User: A phenylalanine sits on one strand of my target, a DUF4258 domain-containing protein from a Candidatus Lindowbacteria bacterium. How does a nanobody meet that site?

Target: MTIIITRNAAMHILKHAVSTQEIRQAERDPVRVIARSRAAFNIVYARTHAGRLLVIVIERRPAGQFLITARDMAPWEKRFYRKKRKTRREDETD

Starting nanobody: QVQLVESGGGLVQVGGSLRLSCVVSGSLFSLLAVGWYRQAPGKRREMVADIDDVGSTKYAGSVKGRFTISRDNAKKTSYLQMNNVKPEDTGVYYCRLGIFTSYWGQGTQVTVSS

Modelled complex:
């Protein structure tokens, strides 16, 4: 999965103190969780190299997957993500 | 599916106030920017106000100081508070959601009477 980051999107995520480098790190999280919506949006729950937990919103368009926004996970999102990571690791060891 | 429904339009006297609402269906409201646009007869649709997912706002120069955009994520609703309205504020007001793909409501008429 490769996220297309426009200049406007890169500037926008700075309002959440999120850098494009953090988006690239989260993009490569092997245990990232992706929730698809019916309106062509993906919500990506992922971790940076420093352990920061992000929610990343992507719009799926013909030209690819475009970054909309990114922010820190809320407490309930962190719990959701940690559960999914734990379950995935257990499945993979089998 | 995303649906937007504007309300609160009507007749208002010059110098008066009116509050528009935009109710959005679907779970994506809190993640996307919301905008208010207007269109007068024979004119192009123009941006009036915008509020992003962090609450940062922008206004057209013609409405700055008179209009206030807000959002309530729990109610999936954006509001446009219109104060000290002028004849040039007359038009159909549209709510917009999104960045690349725009989702539009059907509009609500605002008519400022002198």
């Amino acid at each position: 999965m490769t996220i297309i980051i426009t200049r406007n999107a890169a500037m926008h995520i700075l309002k959440h103190a999120v850098s494009t480098q953090e988006i690239r790190q989260a993009e490569r999280d092997p245990v990232r969780v992706i929730a698809r919506s019916r309106a062509a949006f993906n919500i990506v729950y992922a971790r940076t190299h420093a352990g920061r937990l992000l929610v990343i919103v992507i719009e799926r368009r013909p030209a690819g997957q475009f970054l909309i926004t990114a922010r820190d996970m809320a407490p309930w999102e962190k719990r959701f993500y940690r559960k999914k990571r734990k379950t995935r690791r257990e499945d993979e060891t089998d | 599916q995303v649906q937007l429904v504007e309300s609160g339009g009507g007749l208002v006297q010059v110098g008066g106030s009116l509050r528009l609402s935009c109710v959005v269906s679907g779970s994506l409201f809190s993640l996307l920017a919301v905008g208010w646009y207007r269109q007068a007869p024979g004119k192009r649709r123009e941006m009036v106000a915008d509020i992003d997912d962090v609450g940062s706002t922008k206004y057209a120069g013609s409405v700055k100081g008179r209009f206030t955009i807000s959002r309530d994520n729990a109610k999936k609703t954006s509001y446009l508070q219109m104060n000290n309205v002028k004849p040039e504020d007359t038009g159909v007001y549209y709510c917009r959601l999104g960045i690349f793909t725009s989702y539009w409501g059907q509009g609500t008429q605002v008519t400022v009477s002198s």

Model: Numbering each chain sequentially, binder L28, L32 and Y103 rest against that residue, target F41. CDR2 faces the target's helical H12, K15 and H16, while CDR3 lies on the strands around E59 and I68. All structures and verdicts here come from computation, not from measured binding.

User: Binder D52 lies against target H12 and forms a salt bridge with K15. What does D52Y do?

Model: Predicted affinity is far lower, and no reliable pose emerges. Tyrosine gives up the negative charge and may crowd the helix.

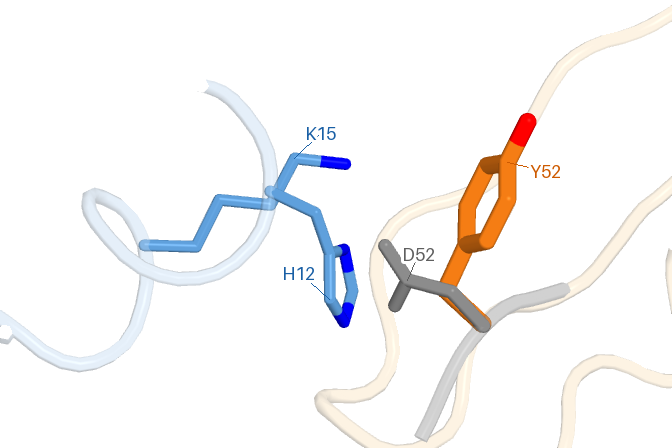
D52Y, overlaid on the earlier pose near H12 and K15, with the old side chain gray, the new orange and the target blue. Dashes in these pictures mark polar contacts in a single prediction; the text counts only contacts that most of the models share.

User: What about D52N/Y103E, changing that aspartate and the tyrosine on target F41?

Model: The calculation strongly disfavors it, and the pose is uncertain. Losing either the salt bridge or the aromatic contact could be responsible.

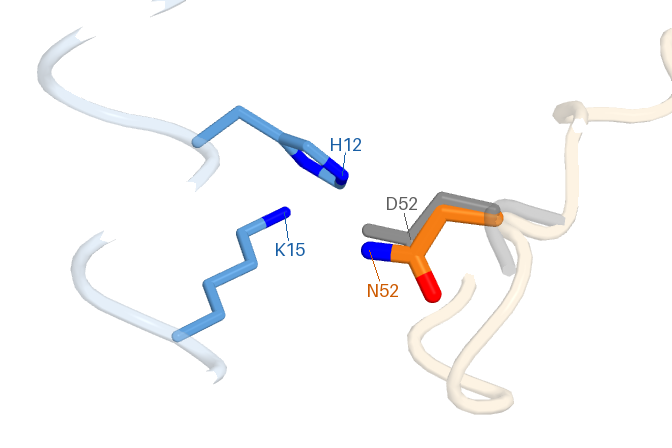
D52N overlaid on the earlier pose, beside target H12 and K15.

User: L28 in CDR1 also touches target F41. How does L28N fare?

Model: It is a large predicted loss, with no dependable pose. A polar amide is probably a poor partner for the phenyl ring.

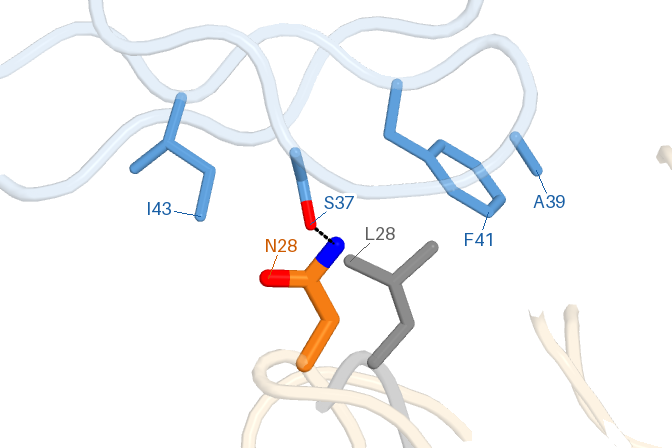
L28N with target S37, A39, F41 and I43.

User: In CDR3, T101 hydrogen-bonds to target E59 through side chain and backbone. And T101S?

Model: This is predicted to impair binding, and the pose is unsettled. Serine keeps a hydroxyl, so threonine's methyl may help hold the geometry.

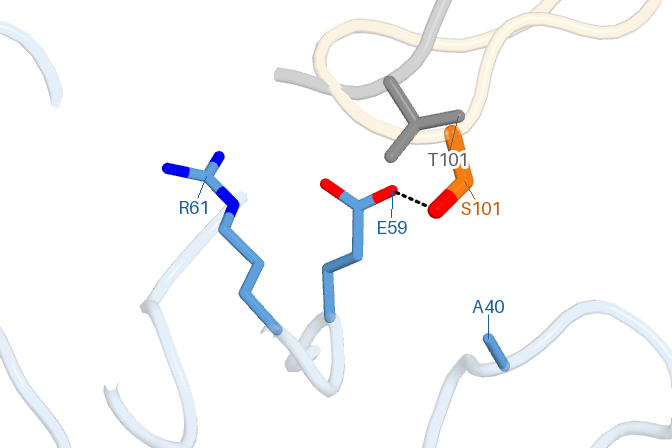
T101S near target E59 and R61.

User: Binder D53 hydrogen-bonds to target H12, H16 and T69, and leans on T69. What happens with D53Q?

Model: Predicted affinity drops sharply, leaving no trustworthy pose. A longer, neutral side chain may fit this polar cluster badly.

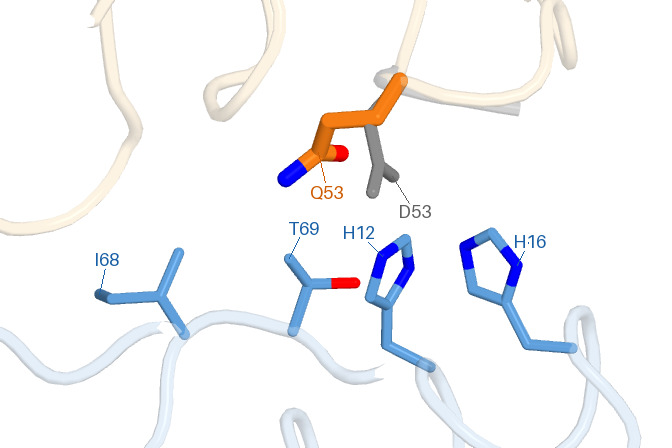
D53Q overlaid on the earlier pose, among target H12, H16 and T69.

User: D53N/F100Y changes the same aspartate and the CDR3 ring touching target E59, R61, F66 and I68. What follows?

Model: The mutant is disfavored by the calculation, and its placement is uncertain. Asparagine keeps the size but not the charge, which might matter, though this pair cannot separate the changes.

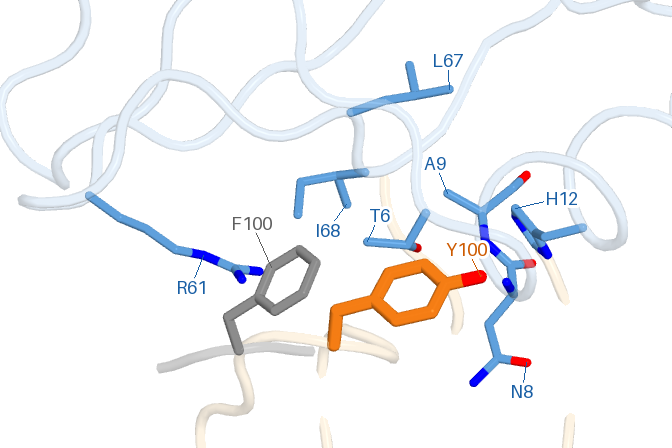
F100Y near target R61, L67 and I68.

User: How about L28S/S56R? Binder L28 contacts target F41, and S56 in CDR2 only grazes K15.

Model: A large predicted loss results, without a clear pose. Serine removes nonpolar surface, and arginine could repel K15. Either or both may contribute.

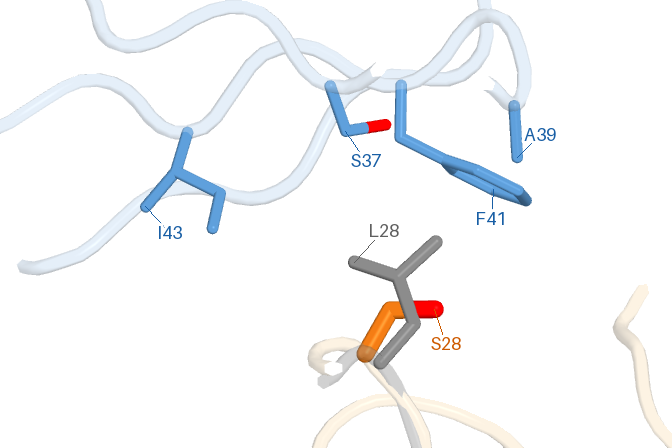
L28S overlaid on the earlier pose, by target F41 and I43.

User: And L28V, at that same contact with target F41?

Model: Predicted affinity is lower, and the pose is doubtful. Valine is nonpolar but shorter, so reach seems to matter too.

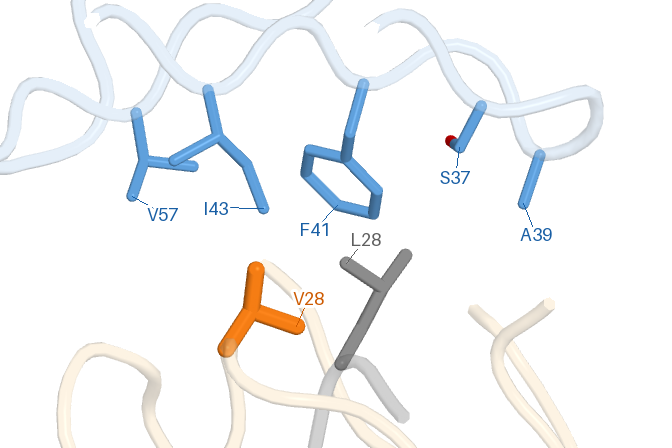
L28V near target F41, I43 and V57.

User: G26 in CDR1 has no lasting target contact. What does G26F do?

Model: It is predicted to improve binding and becomes the baseline. F26 settles against target A39 and F41, and binder L28 now also reaches I43. The ring probably extends the nonpolar cover around F41.

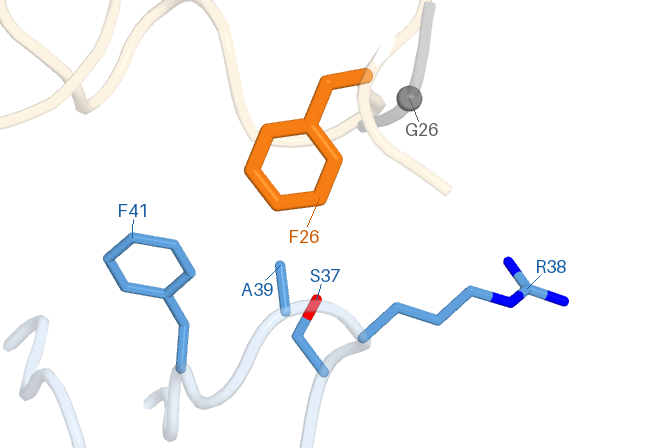
G26F with target S37, R38, A39 and F41.

User: Binder F100 now touches target T6, E59, R61, F66 and I68. What about F100Y alone?

Model: Predicted affinity is about the same, so the baseline stays. Y100 leaves T6 but meets target L67 and hydrogen-bonds to its backbone. Binder L32 gains contact with I68, while T101 loses its backbone bond to E59, so the effects may cancel. In hindsight, D53N looks the likelier cause of that earlier pair's loss, although the baseline differs.

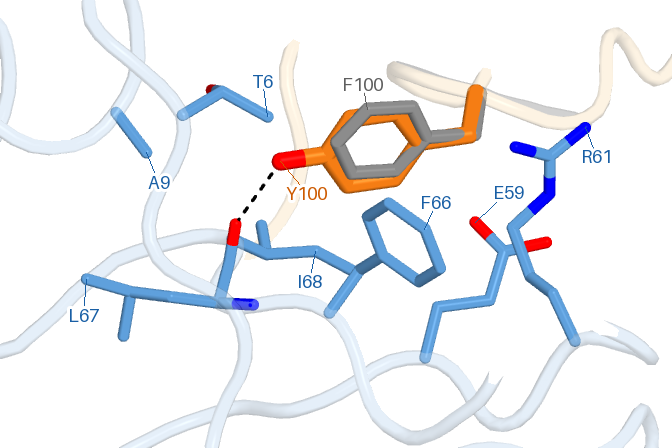
F100Y among target T6, E59, R61, F66, L67 and I68.

User: What does T101L do, given the threonine's two hydrogen bonds to target E59?

Model: It is strongly disfavored by the calculation, with no firm pose. Leucine is bulkier and lacks a hydroxyl. Together with serine's result, this suggests that both threonine's shape and its polarity count.

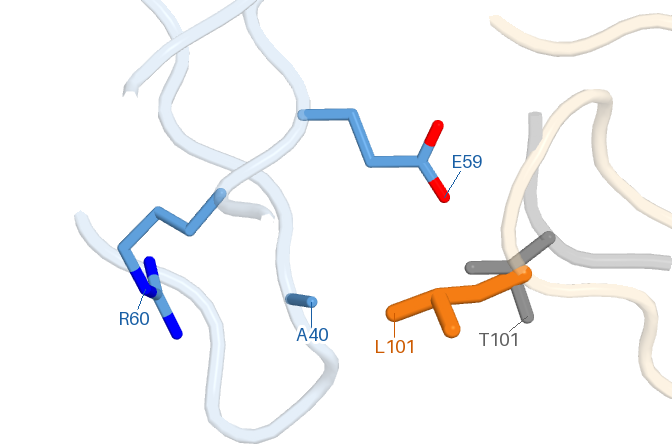
T101L beside target A40, E59 and R60.

User: L32 in CDR1 rests on target F41. How does L32Y fare?

Model: Predicted affinity falls steeply, and the pose is unreliable. There may be too little room for a tyrosine here.

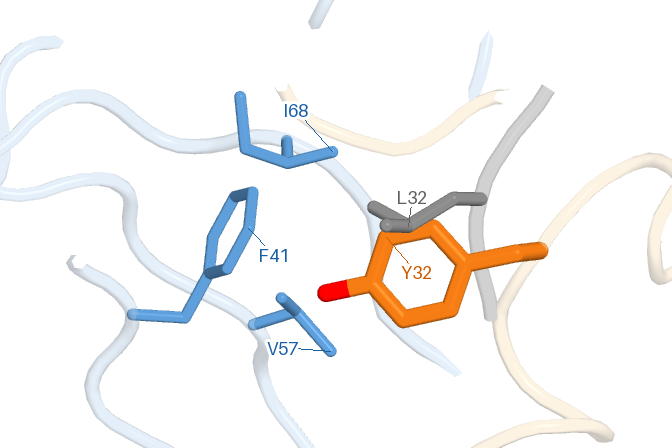
L32Y with target F41, V57 and I68.

User: Consider L31D/F100Y. L31 in CDR1 touches target V57, and F100 lies among T6, E59, R61, F66 and I68.

Model: This is a predicted gain, and both changes enter the baseline. D31 stays against V57 and adds a salt bridge to target R71. Y100 again bonds to the L67 backbone, while binder D53 stops leaning on T69 but keeps its hydrogen bonds. Since F100Y alone is neutral, the new charge pair is the likely source, perhaps helped by the tyrosine.

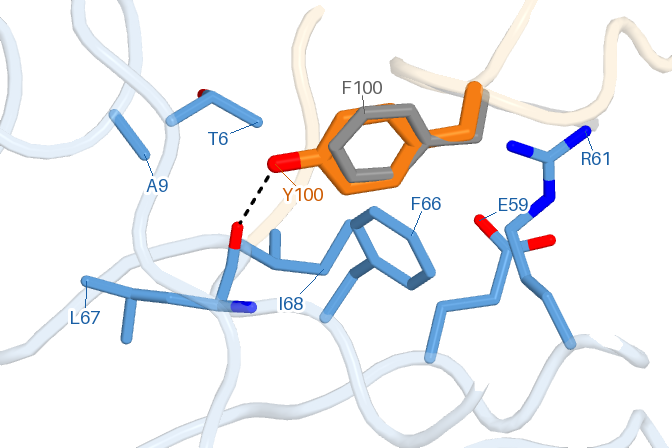
F100Y near target E59, R61, F66, L67 and I68.

User: Binder L28 now spans target F41 and I43. What does L28V do on this baseline?

Model: The calculation disfavors it heavily. V28 keeps I43 but loses F41, supporting the idea that this position needs leucine's length.

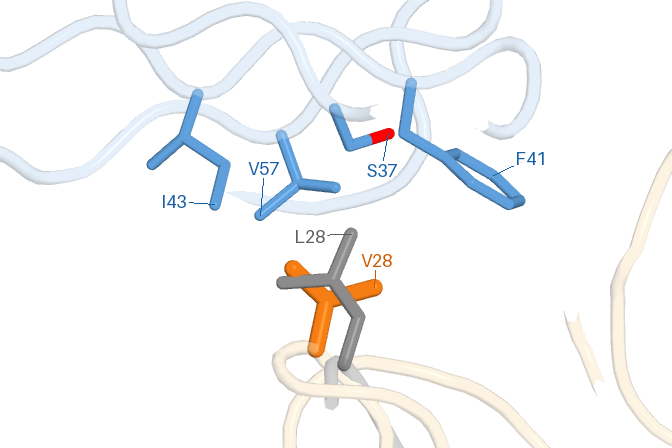
L28V with target S37, F41, I43 and V57.

User: And F26Y/D53E? Binder F26 covers target A39 and F41, and D53 bonds to H12, H16 and T69.

Model: It is predicted to impair binding greatly. Yet Y26 keeps both contacts and adds a hydrogen bond to target S37, while E53 keeps all three bonds and presses on H12 and T69. The contacts do not explain the loss, and neither change is tested alone.

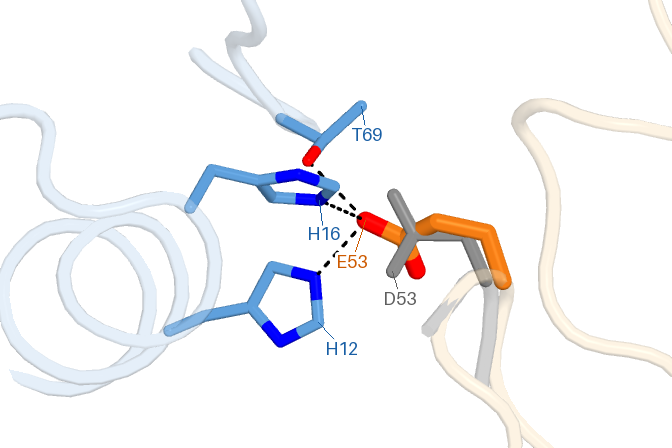
D53E with target H12, H16 and T69.

User: What about A33S/S56D? A33 in CDR1 makes no steady contact, and binder S56 just brushes target K15.

Model: Predicted affinity is higher, and the baseline takes both changes. D56 forms a salt bridge with K15, which binder D52 also engages, while S33 still has no stable partner. The bridge is a plausible reason, but an indirect effect of S33 cannot be excluded.

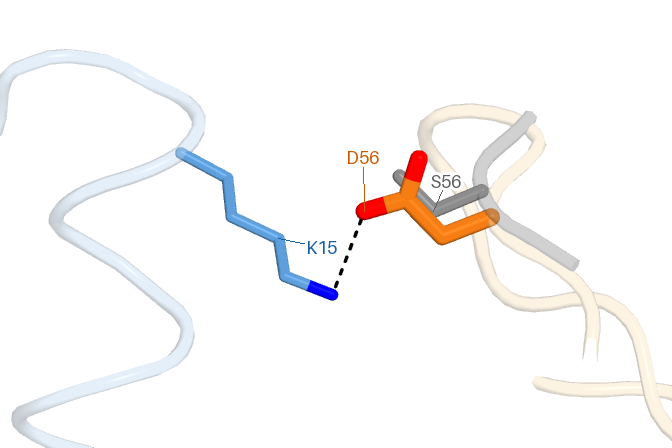
S56D beside target K15.

User: Binder Y100 contacts target E59, R61, F66, L67 and I68, and bonds to the L67 backbone. What does Y100K do?

Model: It brings a large predicted loss. K100 touches only R61 and makes no salt bridge with E59. A flexible, charged chain probably cannot replace a ring across this partly nonpolar surface.

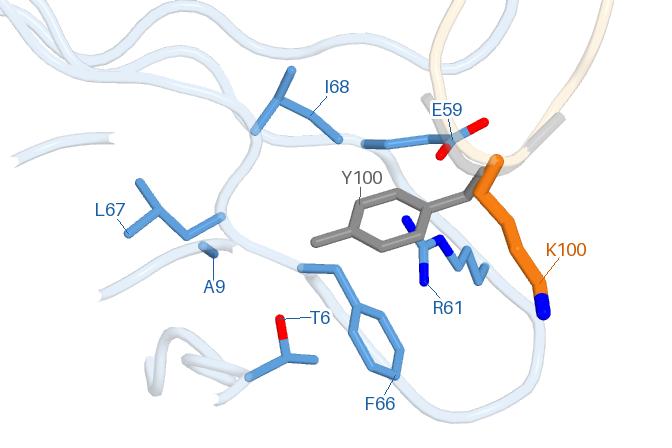
Y100K with target E59, R61, F66, L67 and I68.

User: Which design comes out best overall?

Model: The one carrying G26F/L31D/A33S/S56D/F100Y. Its predicted affinity is far higher than the starting nanobody's, and its interface is modelled with confidence.

Final nanobody: QVQLVESGGGLVQVGGSLRLSCVVSFSLFSDLSVGWYRQAPGKRREMVADIDDVGDTKYAGSVKGRFTISRDNAKKTSYLQMNNVKPEDTGVYYCRLGIYTSYWGQGTQVTVSS

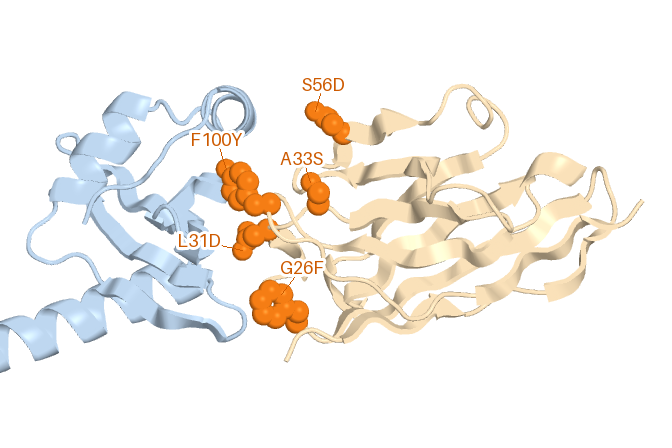
The final complex, with the target pale blue, the binder pale orange and the changed side chains as orange spheres.

User: So what does this target want from a binder?

Model: The predictions favor nonpolar cover around target F41: phenylalanine at binder position 26, leucines at 28 and 32, and the original Y103. Shorter or polar residues at 28 and tyrosine at 32 are disfavored.

They also favor aspartates facing the target's basic and polar residues: binder D31 with R71, D52 and D56 with K15, and D53 with H12, H16 and T69. Every mutant replacing D52 or D53 is a predicted loss, though several carry a second change.

In CDR3, they favor phenylalanine or tyrosine at 100, over target F66 and I68, and threonine at 101 for E59. Lysine at 100 and serine or leucine at 101 are changes to avoid on this evidence.